# Reading a Binding Site Through Paired Changes

An arginine on an exposed loop gives this site its character: it carries a positive charge, yet it has greasy neighbors. What should a binder place against it? The target is N-acetylmuramoyl-L-alanine amidase, from Bacteria, an enzyme family that cuts the link between sugar and peptide in the cell wall. The binder is a minibinder of 63 residues.

Target sequence: MDWEHETDKWPFVKAKHFNAIKDVRDVRLIVIHSMEAPEKGDTAEAVAKYFATTATEASAHLCVDNNSIIQCVLDNDVAWAAPGANHDGVHIELAGYAKQEEKEWLDAYSVLVLENAAEATAQYCLKYLIPIRHLTDAQLNVKSNRGIVSHAQVSKVFKKSTHTDPGSGFPWDHFMSRVLEKFNQRKKLLGLN

Starting binder sequence: MSIKEKIKEKLKNIPDADEDVVELAYLIYKYLRNEIDDDEFDEKMNKYRKKFLKYKDPLIKII

Backbone model:
């Protein structure tokens, strides 16, 4: 469908685990994860290869590092990323660790990771017309609410896992400002304003 | 011609587009031009959720 091509066509490395969906999926969430993987130029490729080959029942839509965005699950398909939010989320894995403090998320490597993740997030917000807002836990728990959340929030709210990524040091104010700017730039590029 | 009338004209070739689809298109138009905020947009989108999934692609292209 034409709406599936409103994002850039990122390189595709097919994950081993996902659910193919025939109908248009009702995506309400963009879910931010950290990979728990080293901050290197080939980290997105390495994690994408892991999803393609692992026996572990795990996947995500995008793997993002300082220089790459790699897609592993088609937008309309369900990734096996965060129980409670698999069916209605798009899941983005960022190179880095949940233990990172804010200054580490804003260092030379990670600031580029955040730029690439914000670009992808903005494109999904436009594709699915998801409001550019970081949902509170209470808002996430209402199925009619749409927005951006962490994997940690999904775990905390739906209690189906115990993940803490991307961690308490993740710079949400910075990230959300970058998403908004890239959303506005994307609207301008597409003639939508 | 009003913005709604312009939207209706652009939708005339879209099969099964009814008045709810026109209202949805107008809602999206306002949102993308910052005339309503994220919270109001999300709240009002709820009643059009099924039509949004069906018509999102052609609506984005004409707005």
């Amino acid at each position: 469908m034409d709406w599936e091509h409103e994002t850039d066509k990122w390189p595709f490395v097919k994950a081993k685990h996902f659910n193919a969906i025939k109908d248009v999926r009702d995506v309400r969430l963009i879910v931010i994860h950290s990979m728990e993987a080293p901050e290197k130029g080939d980290t997105a490729e390495a994690v994408a290869k892991y999803f393609a080959t692992t026996a572990t029942e795990a996947s995500a839509h995008l793997c993002v590092d300082n220089n790459s965005i790699i897609q592993c699950v088609l937008d309309n398909d369900v990734a096996w990323a965060a129980p409670g939010a698999n069916h209605d989320g798009v899941h983005i894995e960022l190179a880095g660790y949940a233990k990172q403090e804010e200054k580490e998320w804003l260092d030379a490597y990670s600031v580029l990771v955040l730029e690439n993740a914000a670009e992808a997030t903005a494109q999904y917000c436009l594709k699915y017309l998801i409001p550019i807002r970081h949902l509170t836990d209470a808002q996430l728990n209402v199925k009619s609410n749409r927005g951006i959340v962490s994997h940690a929030q999904v775990s905390k709210v739906f209690k189906k896992s115990t993940h803490t990524d991307p961690g308490s040091g993740f710079p949400w104010d910075h990230f959300m400002s970058r998403v908004l700017e890239k959303f506005n730039q994307r609207k301008k590029l597409l003639g939508l304003n | 011609m009003s913005i709604k009338e312009k939207i209706k004209e652009k939708l005339k070739n879209i099969p099964d587009a009814d008045e709810d689809v026109v209202e949805l298109a107008y809602l999206i138009y306002k949102y993308l031009r910052n005339e309503i905020d994220d919270d109001e947009f999300d709240e009002k989108m709820n009643k059009y959720r099924k039509k949004f999934l069906k018509y999102k692609d052609p609506l984005i292209k004409i707005i």

That arginine is the target's R146. Around it lie R133, the nonpolar loop residues L129, I130 and P131, the acidic D26, and K187 on a helix. In the starting design, binder D42 forms salt bridges with both R133 and R146, while binder I28, F41, F52 and I60 rest against L129.

Every structure here is computed, and so is every statement about binding: these are forecasts, not measurements.

## L32E with D42E

What happens when L32, on the binder's helix 2, and D42, on helix 3, both become glutamate?

Prediction: this candidate is expected to reduce affinity greatly, so the starting design stays in place. L32 lies against K187 and its backbone hydrogen-bonds there; D42 bridges R133 and R146. With both changes, the model settles on no reliable binding mode, leaving no new contacts to compare. E42 keeps the negative charge, so charge alone does not explain the loss.

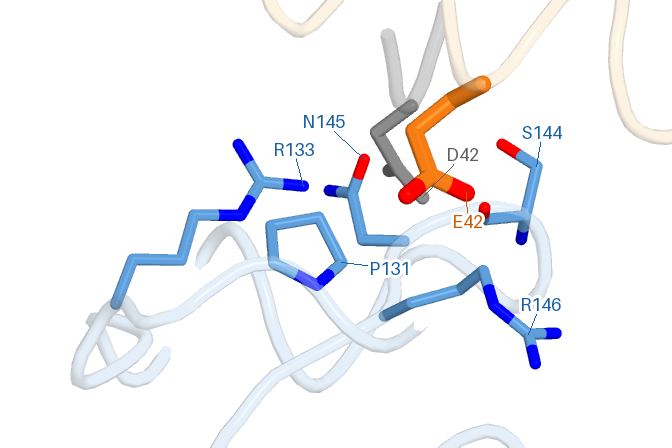
Close-up of D42E near target residues P131, R133 and R146, with the old side chain gray, the new one orange and the target's residues blue. Here and below, any dashes link polar atoms that lie close in one sampled model; the discussion ignores those that don't recur across predictions.

## K44E with M45L

On helix 3, K44 has no lasting contact with the target, and M45 only grazes R146. What do K44E and M45L do?

Prediction: the pair is expected to enhance affinity, and both changes are carried forward. Yet E44 still touches nothing, and L45 meets R146 as lightly as before. Elsewhere, binder N46 gains a hydrogen bond to the backbone of S144, while F52 loses Y128 and K56 loses its salt bridge with E6. These mixed shifts do not explain the gain.

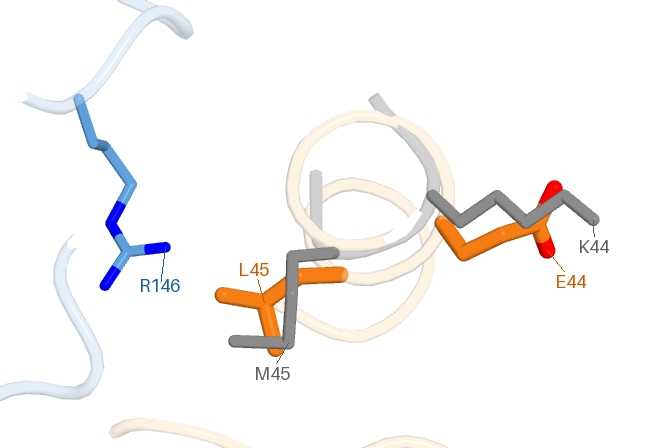
Close-up of M45L and K44E beside target residue R146.

## N34D with F41Y

N34 sits in the loop after helix 2, and F41 on helix 3. What if one gains a charge and the other a hydroxyl?

Prediction: affinity is expected to be enhanced, and this becomes the best design so far. N34 hydrogen-bonds to K187; D34 makes a salt bridge there instead. F41 lies on L129, whereas Y41 hydrogen-bonds to that residue's backbone and rests on P131. Binder Y31 also gains contacts with L129, F183 and the backbone of I130. Y41's added polar group probably helps, but the pair is not separated.

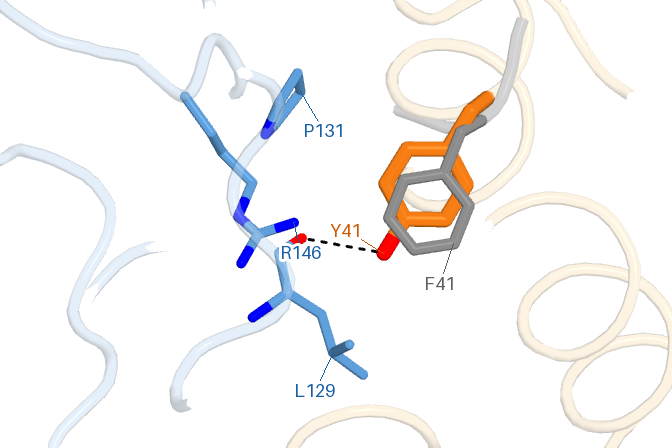
Close-up of F41Y with target residues L129, P131 and R146.

## Y41F with L45S

Now remove the hydroxyl from position 41 and put a small polar serine at 45. Which way does the balance tip?

Prediction: this candidate is expected to reduce affinity, so Y41 and L45 remain. F41 returns to L129 without the hydrogen bond to its backbone, and S45 trades nonpolar contact with R146 for a hydrogen bond. Y31 loses L129 and the backbone of I130, though D38 gains I132. Losing the tyrosine's polar group is a likely contributor; how much S45 matters is unknown.

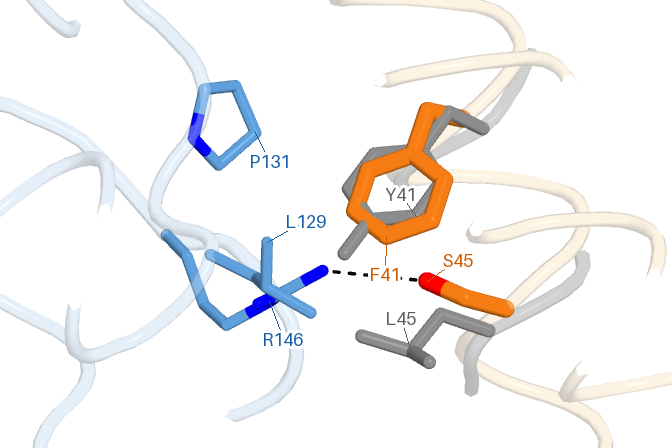
Close-up of Y41F and L45S with target residues L129, P131 and R146.

## I28L with F52Y

I28 on helix 2 and F52 on helix 3 both touch L129. Can leucine and tyrosine take over?

Prediction: a large reduction in affinity is expected, and the best design so far is unchanged. L28 moves from L129 to L126. Y52 keeps L129 and gains a hydrogen bond to the backbone of K127, but gives up R146. The whole binder shifts, and D34 loses its salt bridge with K187. Perhaps the new hydrogen bond cannot repay what the shift costs.

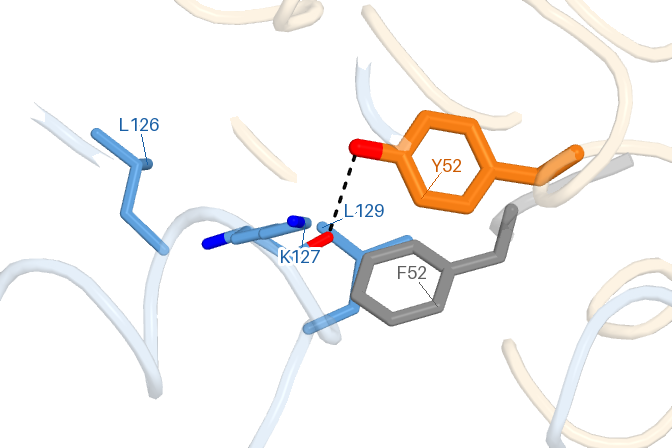
Close-up of F52Y, the old binder laid onto the new pose, with target residues L126, K127 and L129.

## D42R with K61N

Position 42 faces two arginines. What if it becomes an arginine too, while K61, farther along helix 3, becomes asparagine?

Prediction: this candidate is expected to reduce affinity greatly; neither change is kept. D42's salt bridges with R133 and R146 vanish, and R42 merely brushes S144. K61 lies against D2, while N61 has no lasting contact. The binder adopts a different pose. Repulsion between like charges is a probable reason, though K61N comes along with it.

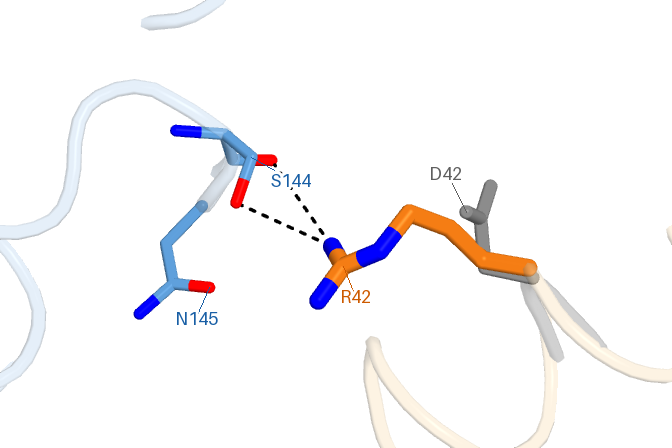
Close-up of D42R, the old binder laid onto the new pose, with target residues S144 and N145.

## Y31F with E35K

Y31 on helix 2 reaches L129, P131 and F183, and hydrogen-bonds to the backbone of I130. E35, in the loop, touches nothing. What follows from Y31F and E35K?

Prediction: the two together are expected to enhance affinity, and both join the best design so far. F31 gives up the hydrogen bond but keeps its three nonpolar neighbors and adds I130. K35 remains without contact. D42 loses its salt bridge with R146 and gains N145. A fully nonpolar ring probably suits this greasy patch.

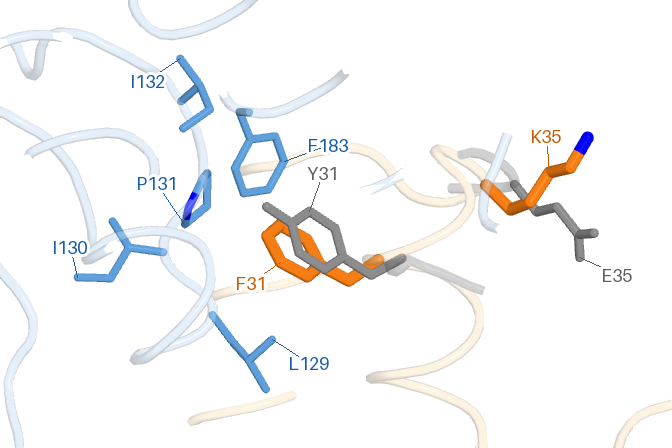
Close-up of Y31F and E35K with target residues L129, I130, P131, I132 and F183.

## F31I with L32Q

Does position 31 need a ring, or merely something nonpolar? F31I asks, with L32Q beside it on helix 2.

Prediction: affinity is expected to fall greatly, so F31 and L32 stay. I31 loses all four of its predecessor's partners: L129, I130, P131 and F183. Q32 keeps its backbone hydrogen bond to K187 and its contact with L192, but loses L129. Isoleucine's lack of a broad aromatic face may explain the emptiness at 31; Q32's share is unresolved.

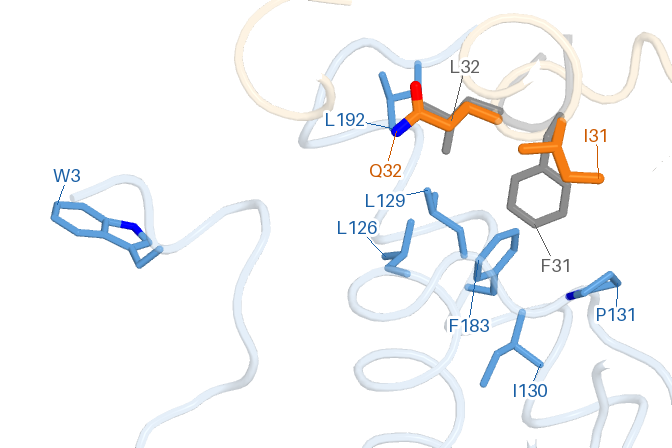
Close-up of L32Q and F31I with target residues including L129, P131, F183 and L192.

## L32Y with I60L

If L32 touches L129 and L192, would a larger tyrosine do more? The companion change is I60L, near the end of helix 3.

Prediction: this candidate is expected to reduce affinity greatly, and it is set aside. Y32 keeps every earlier contact and adds L126, including a hydrogen bond to its backbone. L60 holds L129 but swaps W3 for H5, and K56 loses its hydrogen bond to the backbone of K127. The contact picture does not account for so large a drop.

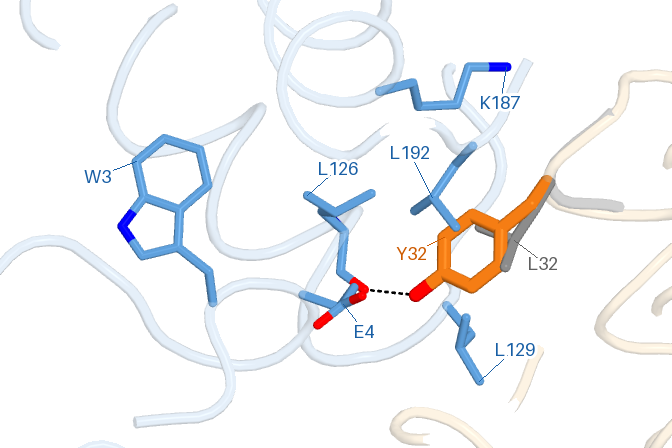
Close-up of L32Y with target residues L126, L129, K187 and L192.

## D34N with L53I

How much does the charge at D34 matter? D34N tests it, alongside L53I on helix 3.

Prediction: affinity is expected to stay about the same, and the best design so far stands. N34 replaces the salt bridge with a hydrogen bond to K187. I53 keeps L53's contact with D26 and adds V24. Either polar partner may serve K187 nearly as well, although opposing effects could also cancel.

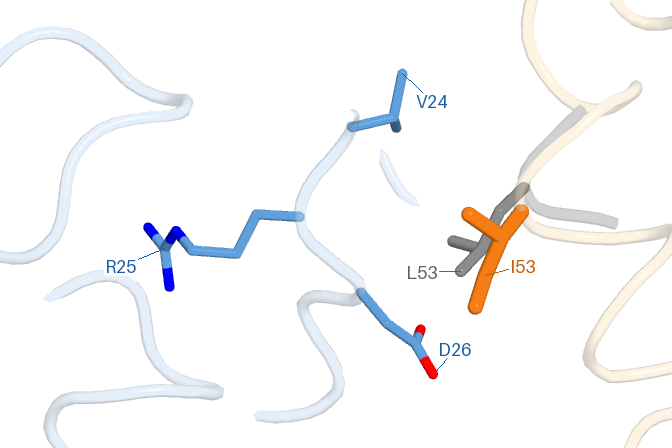
Close-up of L53I with target residues V24, R25 and D26.

## E44K with R49K

R49 on helix 3 forms a salt bridge with D26. Does it matter which positive residue does this, and does E44K, one turn earlier, change anything?

Prediction: little change in affinity is expected, so neither is carried forward. K49 preserves both the contact and the salt bridge with D26, and is no longer crowded by the like charge of R146. K44 touches nothing, just as E44 did. The shared positive charge is probably what counts at 49.

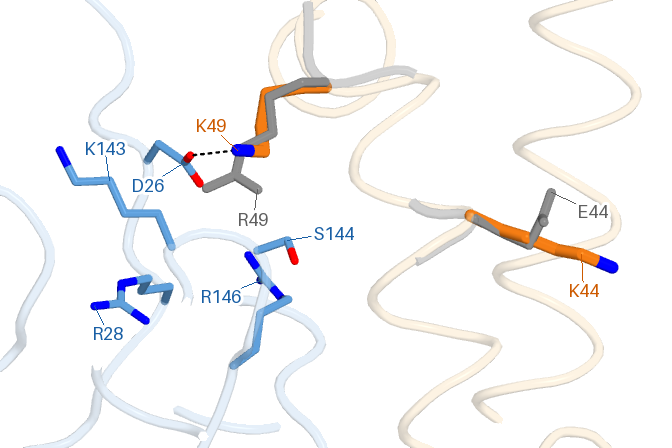
Close-up of R49K and E44K with target residues including D26, S144 and R146.

## L45E with I60Y

An acid at 45 could answer R146, and tyrosine at 60 could reach farther. Do L45E and I60Y deliver?

Prediction: this candidate is expected to reduce affinity greatly; L45 and I60 stay. E45 does form a salt bridge with R146. Y60 keeps W3 and L129, and adds L126 with a hydrogen bond to its backbone. On contacts alone the interface looks richer, so they leave the result unexplained.

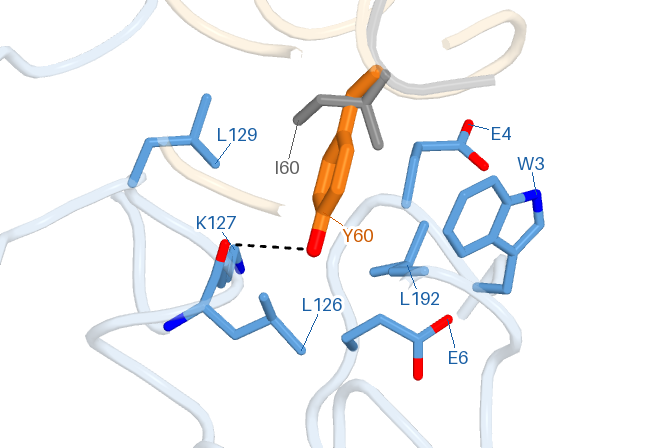
Close-up of I60Y with target residues including W3, L126, L129 and L192.

## L11V with D42V

D42 still has a salt bridge with R133 and a hydrogen bond to the backbone of R146. What if valine replaces it, while L11, on helix 1 and away from the target, also becomes valine?

Prediction: the pair is expected to enhance affinity, and both changes enter the best design so far. V42 gives up the salt bridge, the hydrogen bond and N145, but keeps R146 and gains P131. V11 touches nothing, as before. A small nonpolar side chain may suit P131 well, though L11V could also contribute.

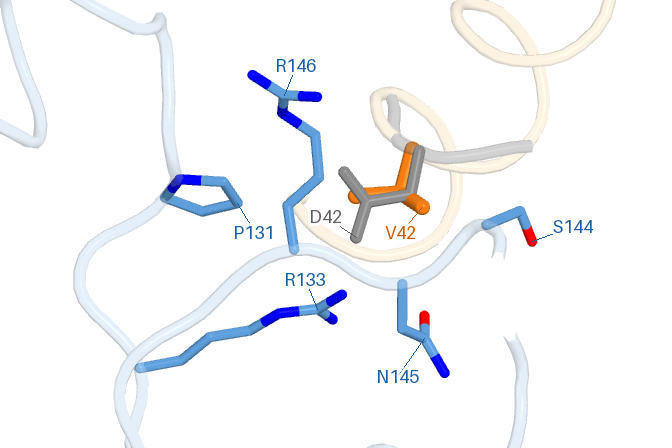
Close-up of D42V with target residues P131, R133, N145 and R146.

## L45D with K61Y

Two more helix 3 positions change: L45 to a short acid, and K61, which lies against E4, to an aromatic. What follows?

Prediction: affinity is expected to drop greatly, so both originals remain. D45 has only marginal contact with R146, and Y61 leaves E4 for a slight touch on W3. R49 also ends up near the like charge of R146. Losing a positive residue beside acidic E4 may hurt, but the two changes are not separated.

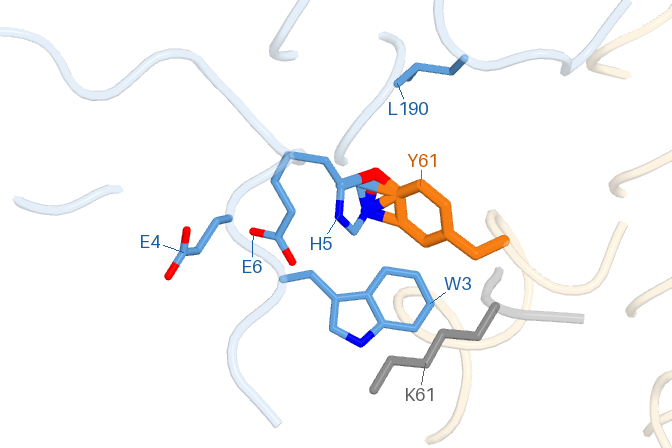
Close-up of K61Y with target residues W3, E4, H5 and E6.

## F31L with L32M

Could flexible nonpolar residues replace F31 and L32 on helix 2?

Prediction: a large loss of affinity is expected, and neither change is kept. L31 retains only L129, losing I130, P131 and F183. M32 keeps its backbone hydrogen bond to K187 but exchanges L129 and L192 for L126, F183 and K187 itself. V42 also loses P131. The missing aromatic ring is a likely factor.

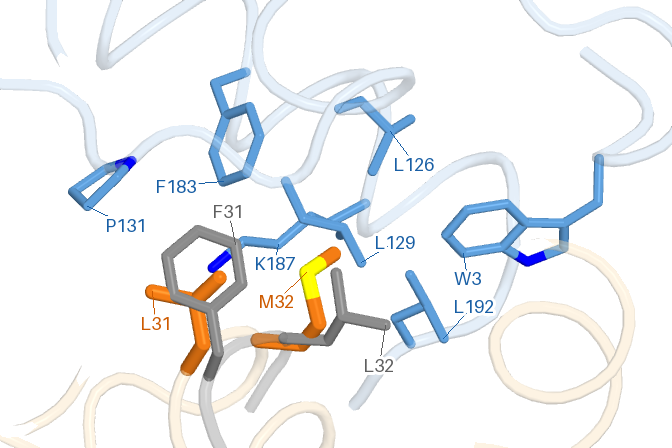
Close-up of L32M and F31L with target residues including L129, P131, F183 and L192.

## D38E with L45K

D38, at the start of helix 3, rests on P131. What if it grows by one carbon while L45 becomes lysine?

Prediction: this candidate is expected to reduce affinity greatly, and is not carried forward. E38 loses P131, K45 loses R146, and the pose shifts. L32 then loses L192, V42 loses P131, and R49 loses its salt bridge with D26. Like charges at K45 and R146 probably repel, but D38E may share the blame.

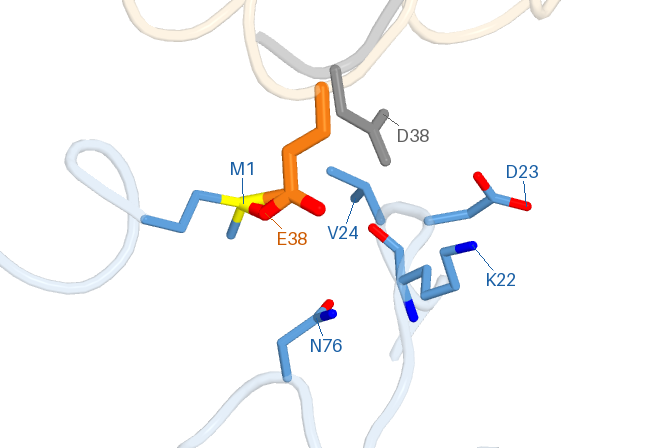
Close-up of D38E, the old binder laid onto the new pose, with target residues including K22, D23 and V24.

## The Best Design

The best design overall is the candidate that brought in L11V and D42V, on top of K44E, M45L, N34D, F41Y, Y31F and E35K. It is expected to enhance affinity greatly over the starting design.

Final binder sequence: MSIKEKIKEKVKNIPDADEDVVELAYLIYKFLRDKIDDDEYVEELNKYRKKFLKYKDPLIKII

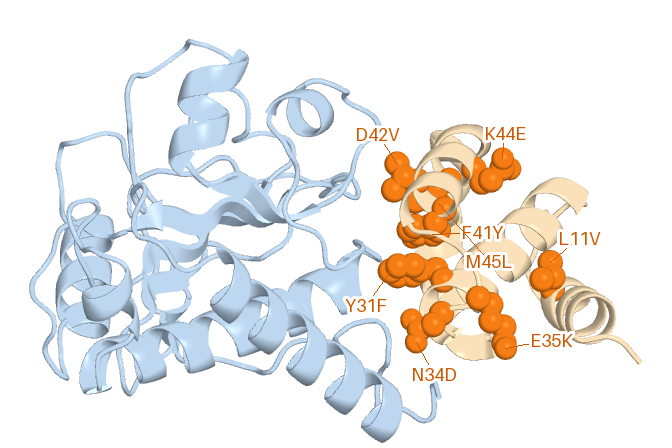
The whole final complex, with the target pale blue, the binder pale orange and the side chains that differ from the start as orange spheres.

## What This Target Wants From a Binder

The predictions favor a nonpolar center edged with charge. At 31, an aromatic ring covers L129, P131 and F183; phenylalanine is favored over tyrosine, and isoleucine and leucine fare badly, though always with a change at 32. Leucine is favored at 32: glutamate, glutamine, tyrosine and methionine all fall far behind, each in company. I28, F52 and I60 also seem best left alone, on similarly paired evidence.

Tyrosine at 41 is favored both when it arrives and when it is removed. Near R146, an obvious salt bridge is not a reliable guide. Leucine at 45 outperforms serine, glutamate, aspartate and lysine in their pairs, and valine at 42 arrives with a gain while arginine there comes with a large loss.

At the edges, a positive residue at 49 suits D26, and lysine at 61 seems worth keeping beside E4. Either aspartate or asparagine appears to serve at 34, facing K187. The predictions advise against adding positive charge beside R133 and R146, and against judging a change by its number of contacts: some richer-looking interfaces are expected to bind much less well.